The target is an SsgA family sporulation and cell division regulator from Kitasatospora: MEASKTTLKCLAVRVLSSPYPELVLAGRLAYDSALPYAVYLGVAEVYPFAGGEPPVCWTFGRDLLDRGRRAPAGAGDVRVAPGADGLVLIELRGSAGSAVLGVPGTQVGAFLDEAFALVPAGTETDHLDLDGCLAQLLV

The starting design is a 63-residue minibinder: MSKEEKLKRKLIKYLLLPYEDDGSFSFDFDKKPALDILKKLLEKAEDEELKEIIKKMIEEIEN

Predicted structure:
């Protein structure tokens, strides 16, 4: 695993479960080919990632996002479903409560197109250093 | 730390996902990524003790 590749898309996020569901907030979806099964979702805080701690974000399966944008998916803290008006609904469940986000499906689709271009489905293990993993287990 | 616990920590690093920090399985991911990784590791492993650990982990996920 010589060089990881990343993609990041800015999102127009609505917090549909809030008192201001029409308000559009800045969000982000990120993907790192070195962690090929995961996507990262951040909302409402845009911070530079240059050496600092990232803002709190939600980590969940790339396949969950892809299935969920077409039909309801998820059984844990993150659940994804198609919504009205071309939105993808993302429900986030945390210790302080839950929220339902609406994100344009075109933005989710563009992000996933880039993520799958970096690491096609079925090729994920090719991006992992499995030999290194085994070697460290023997030490 | 046991070899099984070390392997789970490596899987968390690669996936962030099939195991939480406490070793429980994450429902925000499918089981397939963990199985794909474990089956590839089983193919590559040469140590018999490690192979048995990997087989047990696969069985735990499938059951």
């Amino acid at each position: 695993m010589e060089a990881s590749k990343t993609t990041l898309k800015c999102l127009a996020v609505r917090v549909l479960s809030s008192p201001y569901p029409e308000l559009v907030l800045a969000g982000r979806l990120a993907y790192d080919s070195a962690l090929p099964y995961a996507v990262y979702l951040g909302v409402a805080e845009v911070y530079p990632f240059a050496g600092g701690e990232p803002p709190v974000c939600w980590t969940f399966g790339r396949d969950l996002l892809d299935r969920g944008r077409r039909a309801p998916a998820g059984a844990g803290d993150v659940r994804v479903a198609p919504g009205a008006d071309g939105l993808v609904l993302i429900e986030l469940r945390g210790s302080a409560g839950s929220a339902v986000l609406g994100v344009p499906g075109t933005q989710v689709g563009a992000f996933l197109d880039e993520a799958f271009a970096l690491v096609p489905a079925g090729t994920e293990t090719d991006h992992l250093d499995l030999d290194g993993c085994l070697a460290q287990l023997l030490v | 730390m046991s070899k099984e616990e070390k392997l789970k920590r490596k899987l968390i690093k690669y996936l962030l996902l099939p195991y939480e920090d406490d070793g429980s399985f994450s429902f925000d991911f499918d089981k397939k990524p963990a199985l794909d990784i474990l089956k590839k590791l089983l193919e590559k492993a040469e140590d018999e003790e490690l192979k048995e650990i990997i087989k047990k982990m696969i069985e735990e996920i499938e059951n």

The site has a helical side, where binder Leu7, Ile37, Lys40 and Leu41 meet target Leu128, Leu130, Leu134 and Leu137, and binder Lys44 forms a salt bridge with target Asp131. On the other side, a binder loop carrying Asp28 and Phe29 lies against the target strand at Thr59, Phe60 and Gly61. Target Tyr37 sits between the two.

Every structure and binding outcome here is computed rather than measured. Mutations are always in the binder, and each mutant is made from and compared with the incumbent, the best design so far.

## Mutant 1

For L41W with D47I, the model expects binding to fall sharply. It cannot place the mutant with confidence, so there are no new contacts to read. Binder Leu41 packs on target Leu130 and Leu134, whereas loop residue Asp47 only grazes target Leu138. Crowding by the indole is therefore plausible, though the two mutations are not separated.

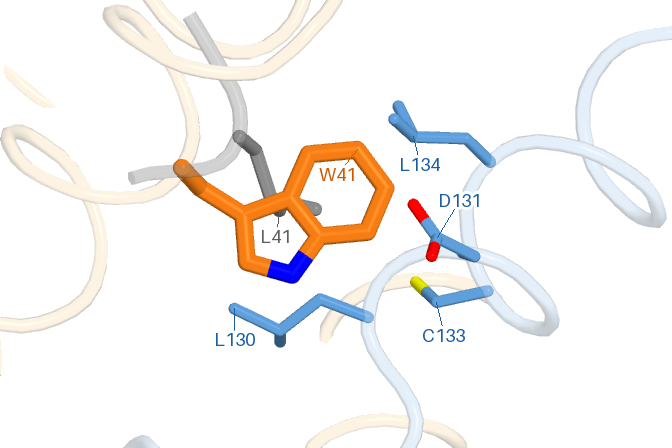
L41W laid onto the earlier pose near target Leu130 and Leu134, with the old side chain gray, the new one orange and target residues blue. The close-ups each come from a single predicted structure, whose polar contacts are dashed; the text follows the consensus of the predictions, so the two can differ.

## Mutant 2

Scoring of K10M, L17G and P18Y places the mutant far below the incumbent, with no reliable predicted pose. Binder Lys10, in helix 1, rests on target Gln136, and methionine keeps its reach without its polar tip. Binder Leu17 and Pro18 have no steady contacts, but replacing both could reshape their loop.

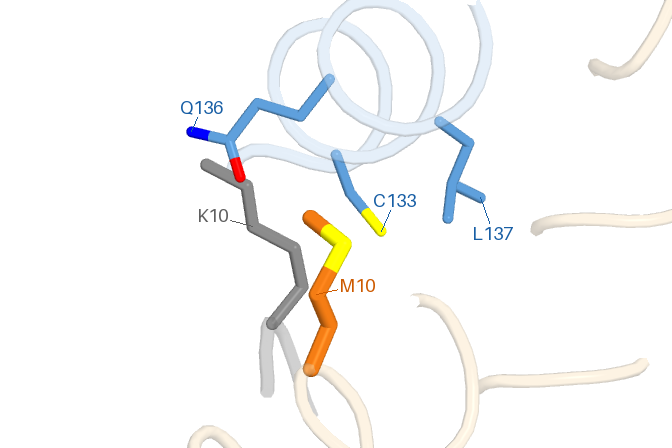
K10M beside target Cys133, Gln136 and Leu137.

## Mutant 3

In the F27T, F29V variant, the binder's predicted hold is much weaker and its placement uncertain. Binder Phe29 covers target Ala38 and Thr59 to Gly61, while Phe27 brushes target Ala75 and Gly76. Two rings give way to short, branched side chains, which may leave the loop poorly anchored.

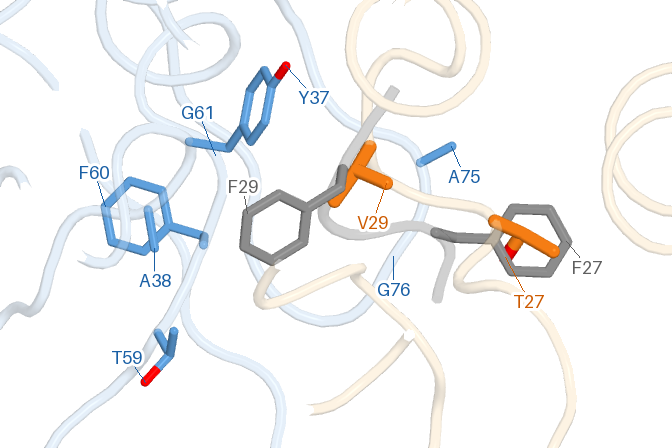
F27T and F29V laid onto the earlier pose near target Phe60, Gly61, Ala75 and Gly76.

## Mutant 4

For F29N with D30N, the model expects binding to rise, and this becomes the incumbent. The pose shifts. Binder Asn29 gives up the ring's packing and lightly touches target Arg67, Gly74 and Ala75. Binder Asn30 loses a salt bridge to target Arg67 but also escapes the like charge of target Asp63. Binder Asp28 loses its backbone hydrogen bond to target Gly61, and binder Leu50 gains target Leu137. Charge relief and reseating may both help.

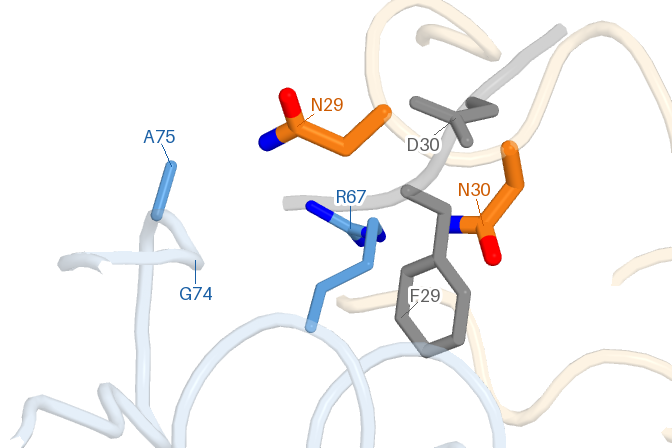
F29N and D30N near target Arg67, Gly74 and Ala75, with the old binder laid onto the new pose.

## Mutant 5

Scoring puts K40N with L50W far below the incumbent, and no dependable pose is predicted. Binder Lys40 lies along target Thr125 and Leu130, and Leu50, in helix 3, meets target Leu137. Asparagine lacks lysine's long aliphatic stem, and tryptophan may be too bulky; either could be responsible.

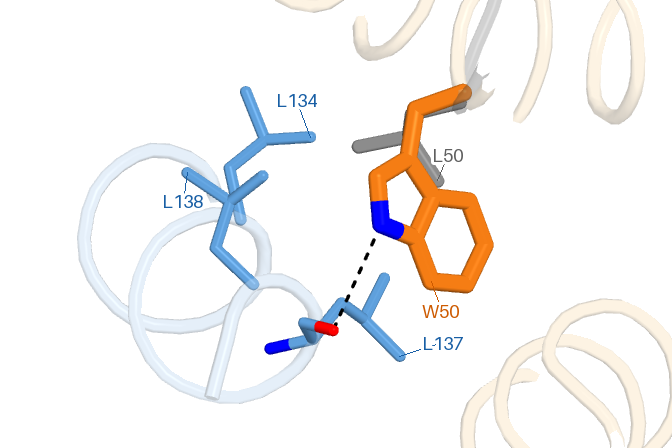
L50W beside target Leu134, Leu137 and Leu138.

## Mutant 6

With K6I, N29M and L41W, the modelled hold is much weaker, without a convincing pose. Isoleucine cannot reproduce binder Lys6's hydrogen bond to the backbone of target Val139, and methionine removes the loop's new amide. Tryptophan again replaces the leucine nestled against target Leu130, Cys133 and Leu134, strengthening the suspicion of crowding.

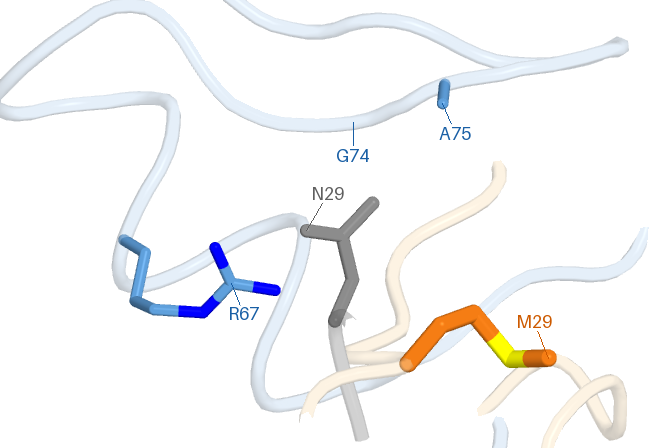
N29M laid onto the earlier pose near target Arg67, Gly74 and Ala75.

## Mutant 7

For L16I, N29I and A34T, the model expects binding to drop steeply and settles on no pose. Binder Leu16 packs on target Thr59 and Phe60, Asn29 makes only light contact, and Ala34 has no steady partner. All three replacements are beta-branched, which could strain the helices at 16 and 34 or restrict the loop at 29.

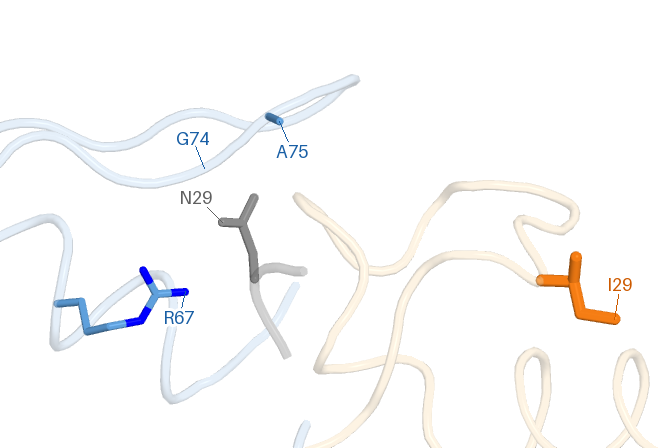
N29I laid onto the earlier pose near target Arg67, Gly74 and Ala75.

## Mutant 8

Scoring of Y14M with L17G predicts an improvement, making this the incumbent. Binder Met14 keeps the tyrosine's contact with target Leu128 but loses Cys133, and binder Gly17 now brushes target Leu35. Elsewhere, binder Lys10 gains target Leu137, Asn29 hydrogen-bonds to the backbone of target Val78, and Asp36 bonds to target Tyr37, although Lys6 loses its bond. A slimmer side chain and a more pliable loop may let the binder settle better.

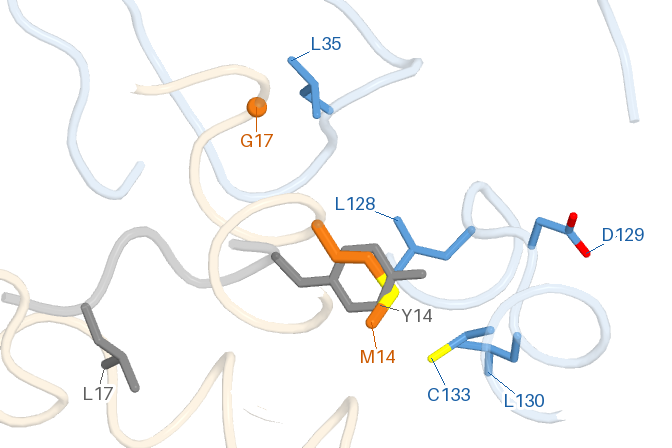
Y14M and L17G with target Leu35, Leu128 and Cys133.

## Mutant 9

In the M14Y, G17K, Y19F variant, the predicted hold is far weaker. Restored binder Tyr14 actually touches more, packing on target Leu128, Leu130 and Cys133 and bonding to the backbone of Asp129. But binder Lys17 loses target Leu35, Phe19 only skims target Tyr37, and Asn29's bond to target Val78 goes, along with some packing by binder Leu16 and Leu50. The local gain seems to cost fit elsewhere.

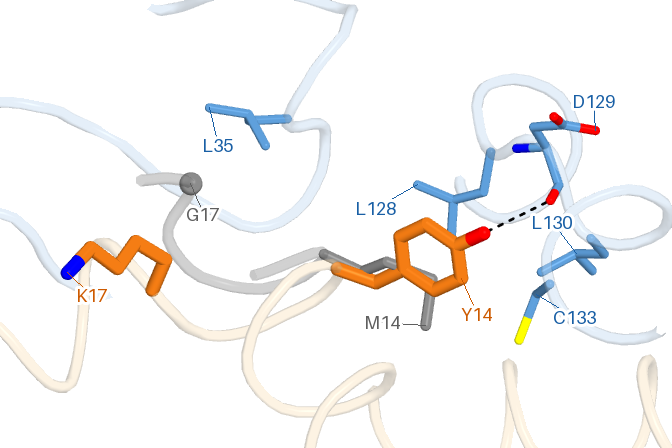
M14Y and G17K with target Leu35, Leu128, Asp129 and Cys133.

## Mutant 10

For L15V with L50I, the model expects binding to hold about steady, so the incumbent stays. Binder Val15 only grazes target Tyr37, on which leucine packs. Binder Ile50 keeps target Leu137 and Leu138 but releases Leu134. Binder Ala45 picks up that leucine and Lys3 bonds to the backbone of target Leu137, perhaps offsetting the losses.

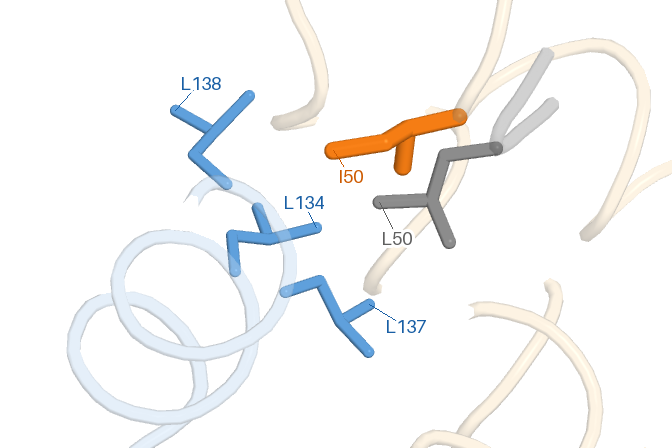
L50I beside target Leu134, Leu137 and Leu138.

## Mutant 11

Scoring of K6Y with I37Q leaves the mutant far below the incumbent, its predicted placement unresolved. Binder Lys6 is now only marginally in contact, whereas Ile37, in helix 2, packs on target Tyr37 and Leu128. A polar amide against that hydrophobic pair seems the likelier liability.

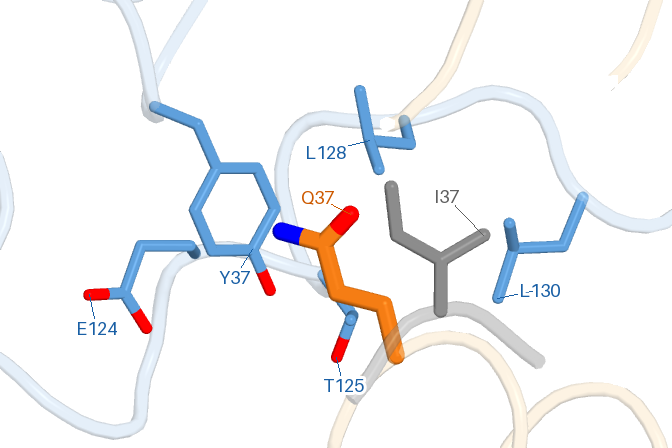
I37Q laid onto the earlier pose near target Tyr37 and Leu128.

## Mutant 12

With N29Q, P33M and K40N, the computed hold is much weaker. Binder Asn29 hydrogen-bonds to the backbone of target Ala75, Gly76 and Val78; glutamine, one methylene longer, makes none of these bonds. Binder Met33 keeps target Tyr37 and adds Asp63, and Asn40 still meets target Leu130, but Asp36's bond to target Tyr37 disappears. The loop contacts suggest that the amide's reach matters.

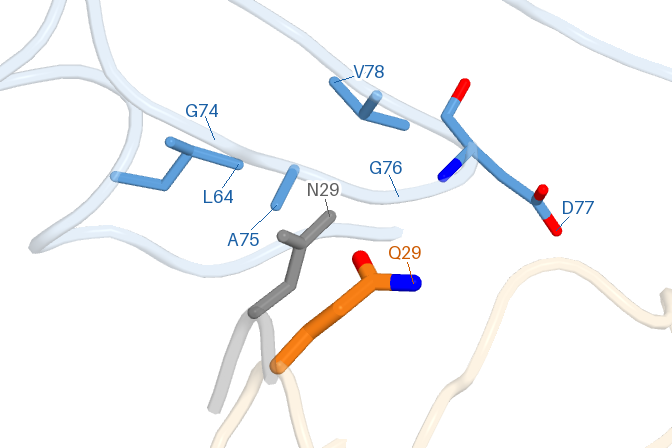
N29Q with target Ala75, Gly76, Asp77 and Val78.

## Mutant 13

For M14I, P18L and L41H, the model expects binding to fall a long way and offers no trustworthy pose. Histidine puts a polar ring where binder Leu41 meets target Leu130, Cys133 and Leu134, probably a poor match. Branching at binder position 14, against target Leu128, or losing the loop proline near target Leu35 could also contribute.

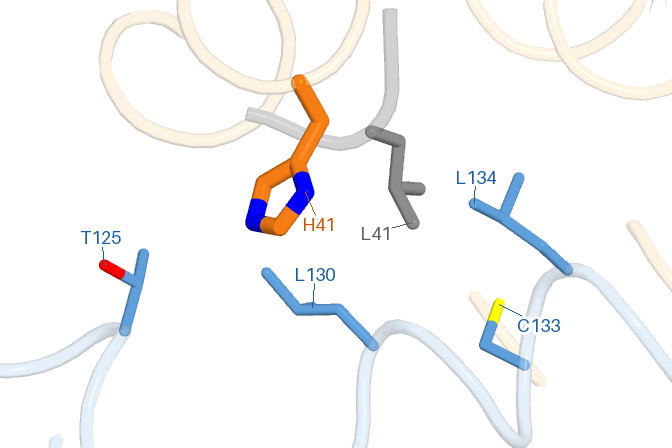
L41H laid onto the earlier pose near target Leu130, Cys133 and Leu134.

## Mutant 14

Scoring of K6S with I37T predicts a large drop from the incumbent. Binder Ser6 loses the lysine's slight contact with target Leu137 and Val139. Binder Thr37 retains target Leu128 but lets go of Tyr37. Together with the glutamine result, this points to a need for hydrophobic bulk at 37, although both mutants also alter Lys6.

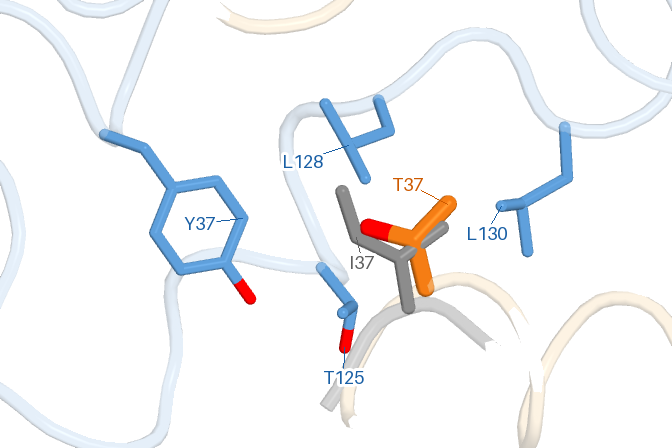
I37T with target Tyr37 and Leu128.

## Mutant 15

In the P33G, D47A, L50I variant, the predicted hold is stronger, and it takes over as incumbent. The mutated positions all lose contact: binder Gly33 merely brushes target Tyr37, Ala47 leaves target Leu138, and Ile50 drops target Leu134. The gains are hydrogen bonds to the target backbone, from binder Lys3 to Leu137, Lys6 to Val139 and the main chain of Asn29 to Gly61, though Asn29 loses target Ala75. Removing the proline may let helix 2 reseat, but no mutant isolates it.

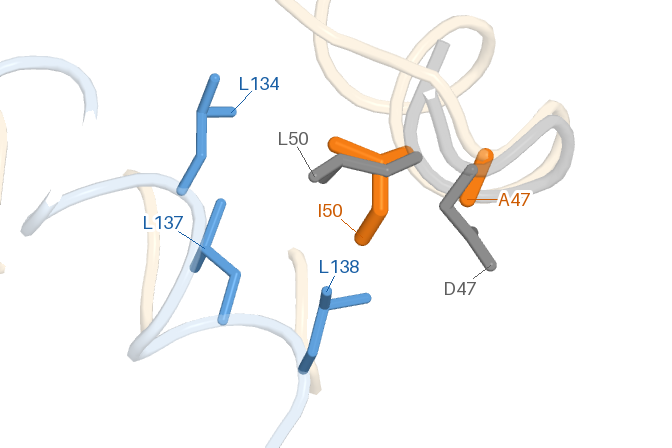
L50I and D47A beside target Leu134, Leu137 and Leu138.

## Mutant 16

For K10T with L41R, the model expects binding to fall heavily and cannot position the binder reliably. Binder Lys10 packs along target Cys133, Gln136 and Leu137 and hydrogen-bonds to Gln136, a span threonine is unlikely to cover. Arginine at 41 brings a charge to the target's leucine patch. Either could be costly.

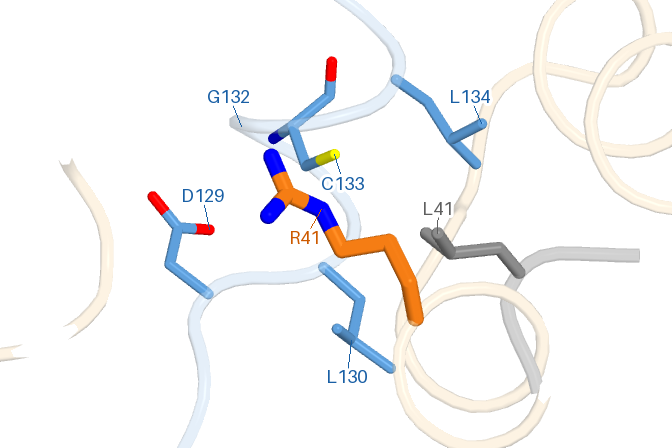
L41R laid onto the earlier pose near target Leu130, Cys133 and Leu134.

## Mutant 17

Scoring of L15V, K31P and E52K predicts a mutant about level with the incumbent, which stays. Binder Val15 again loosens the contact with target Tyr37. Binder positions 31 and 52 have no steady target contact before or after, which may explain their tolerance of such drastic changes.

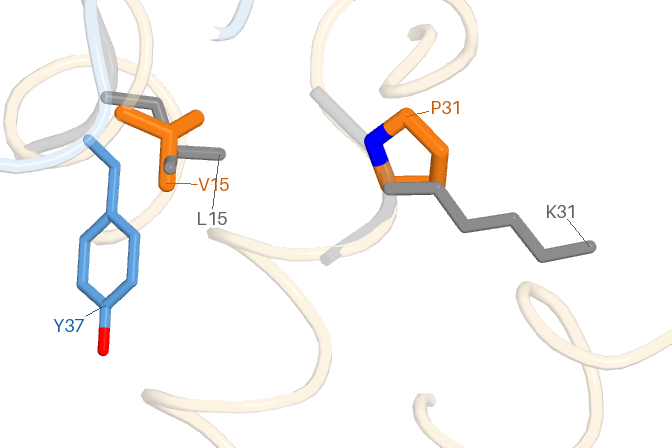
L15V and K31P with target Tyr37.

## Mutant 18

With Y19E, D28K and A47D, the modelled hold is essentially unchanged, and the incumbent is kept. Binder position 19 stays clear of the target, Lys28 packs on target Ala75 and Gly76 more fully than aspartate does, and Asp47 regains target Leu138. The extra contact brings no evident benefit, and alanine at 47 looks dispensable.

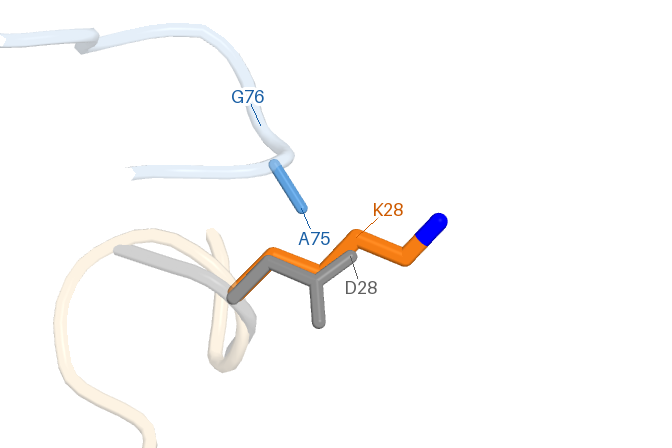
D28K beside target Ala75 and Gly76.

## Mutant 19

For L15V with D28K, the model expects binding to fall sharply, with no credible pose. Each mutation has appeared in a mutant that held level. Binder Leu15 packs on target Tyr37 and Asp28 only skirts target Ala75 and Gly76, and these contacts do not explain the loss. Tolerance evidently depends on the accompanying sequence.

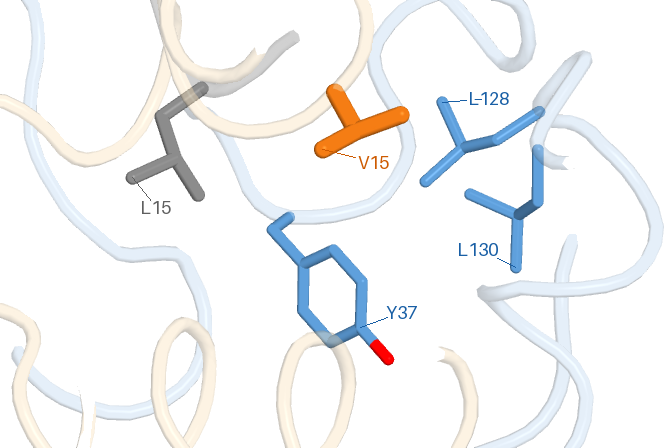
L15V laid onto the earlier pose near target Tyr37, Leu128 and Leu130.

## The final design

The best design overall is mutant 15: MSKEEKLKRKLIKMLLGPYEDDGSFSFDNNKKGALDILKKLLEKAEAEEIKEIIKKMIEEIEN

It carries Y14M, L17G, F29N, D30N, P33G, D47A and L50I. Its interface is modelled with confidence, and it is predicted to bind far better than the start.

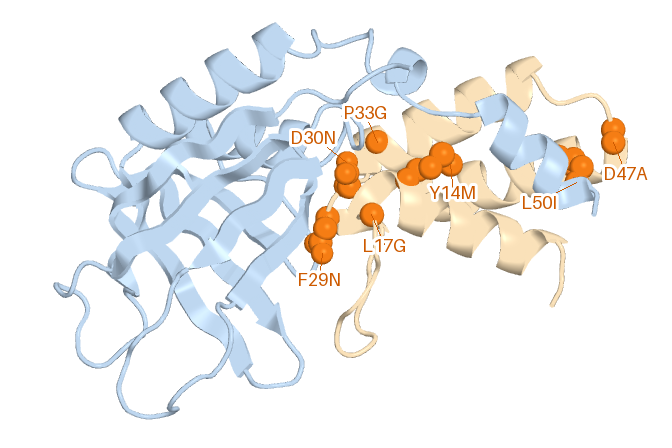
The whole final complex, with the target pale blue, the binder pale orange and side chains that differ from the start as orange spheres.

## What the target wants

The predictions favor medium-sized hydrophobic side chains against the target's leucines: binder Leu41 on Leu130, Cys133 and Leu134, Ile37 on Tyr37 and Leu128, Met14 on Leu128 and Cys133, and isoleucine or leucine at 50 on Leu137 and Leu138. Binder Leu7, Leu15 and Leu16 extend the packing to target Leu137, Tyr37 and Thr59.

Around this core they favor lysines. Binder Lys10 and Lys40 lend their stems to packing, Lys3 and Lys6 bond to the target's C-terminal backbone, and Lys44 pairs with target Asp131. In the binder loop they favor short, neutral amides, with Asn29 bonding to the backbone of target Gly61, Asp77 and Val78, and Asn30 to that of target Tyr37. Glycines at binder positions 17 and 33 accompany the predicted gains.

The predictions disfavor bulky or charged residues at binder position 41, polar ones at 37, longer or aliphatic replacements for Asn29, tryptophan at 50, replacing Lys10 or Lys40, and pairing L15V with D28K on their own. Since every mutant combines mutations, these single-position preferences remain inferences.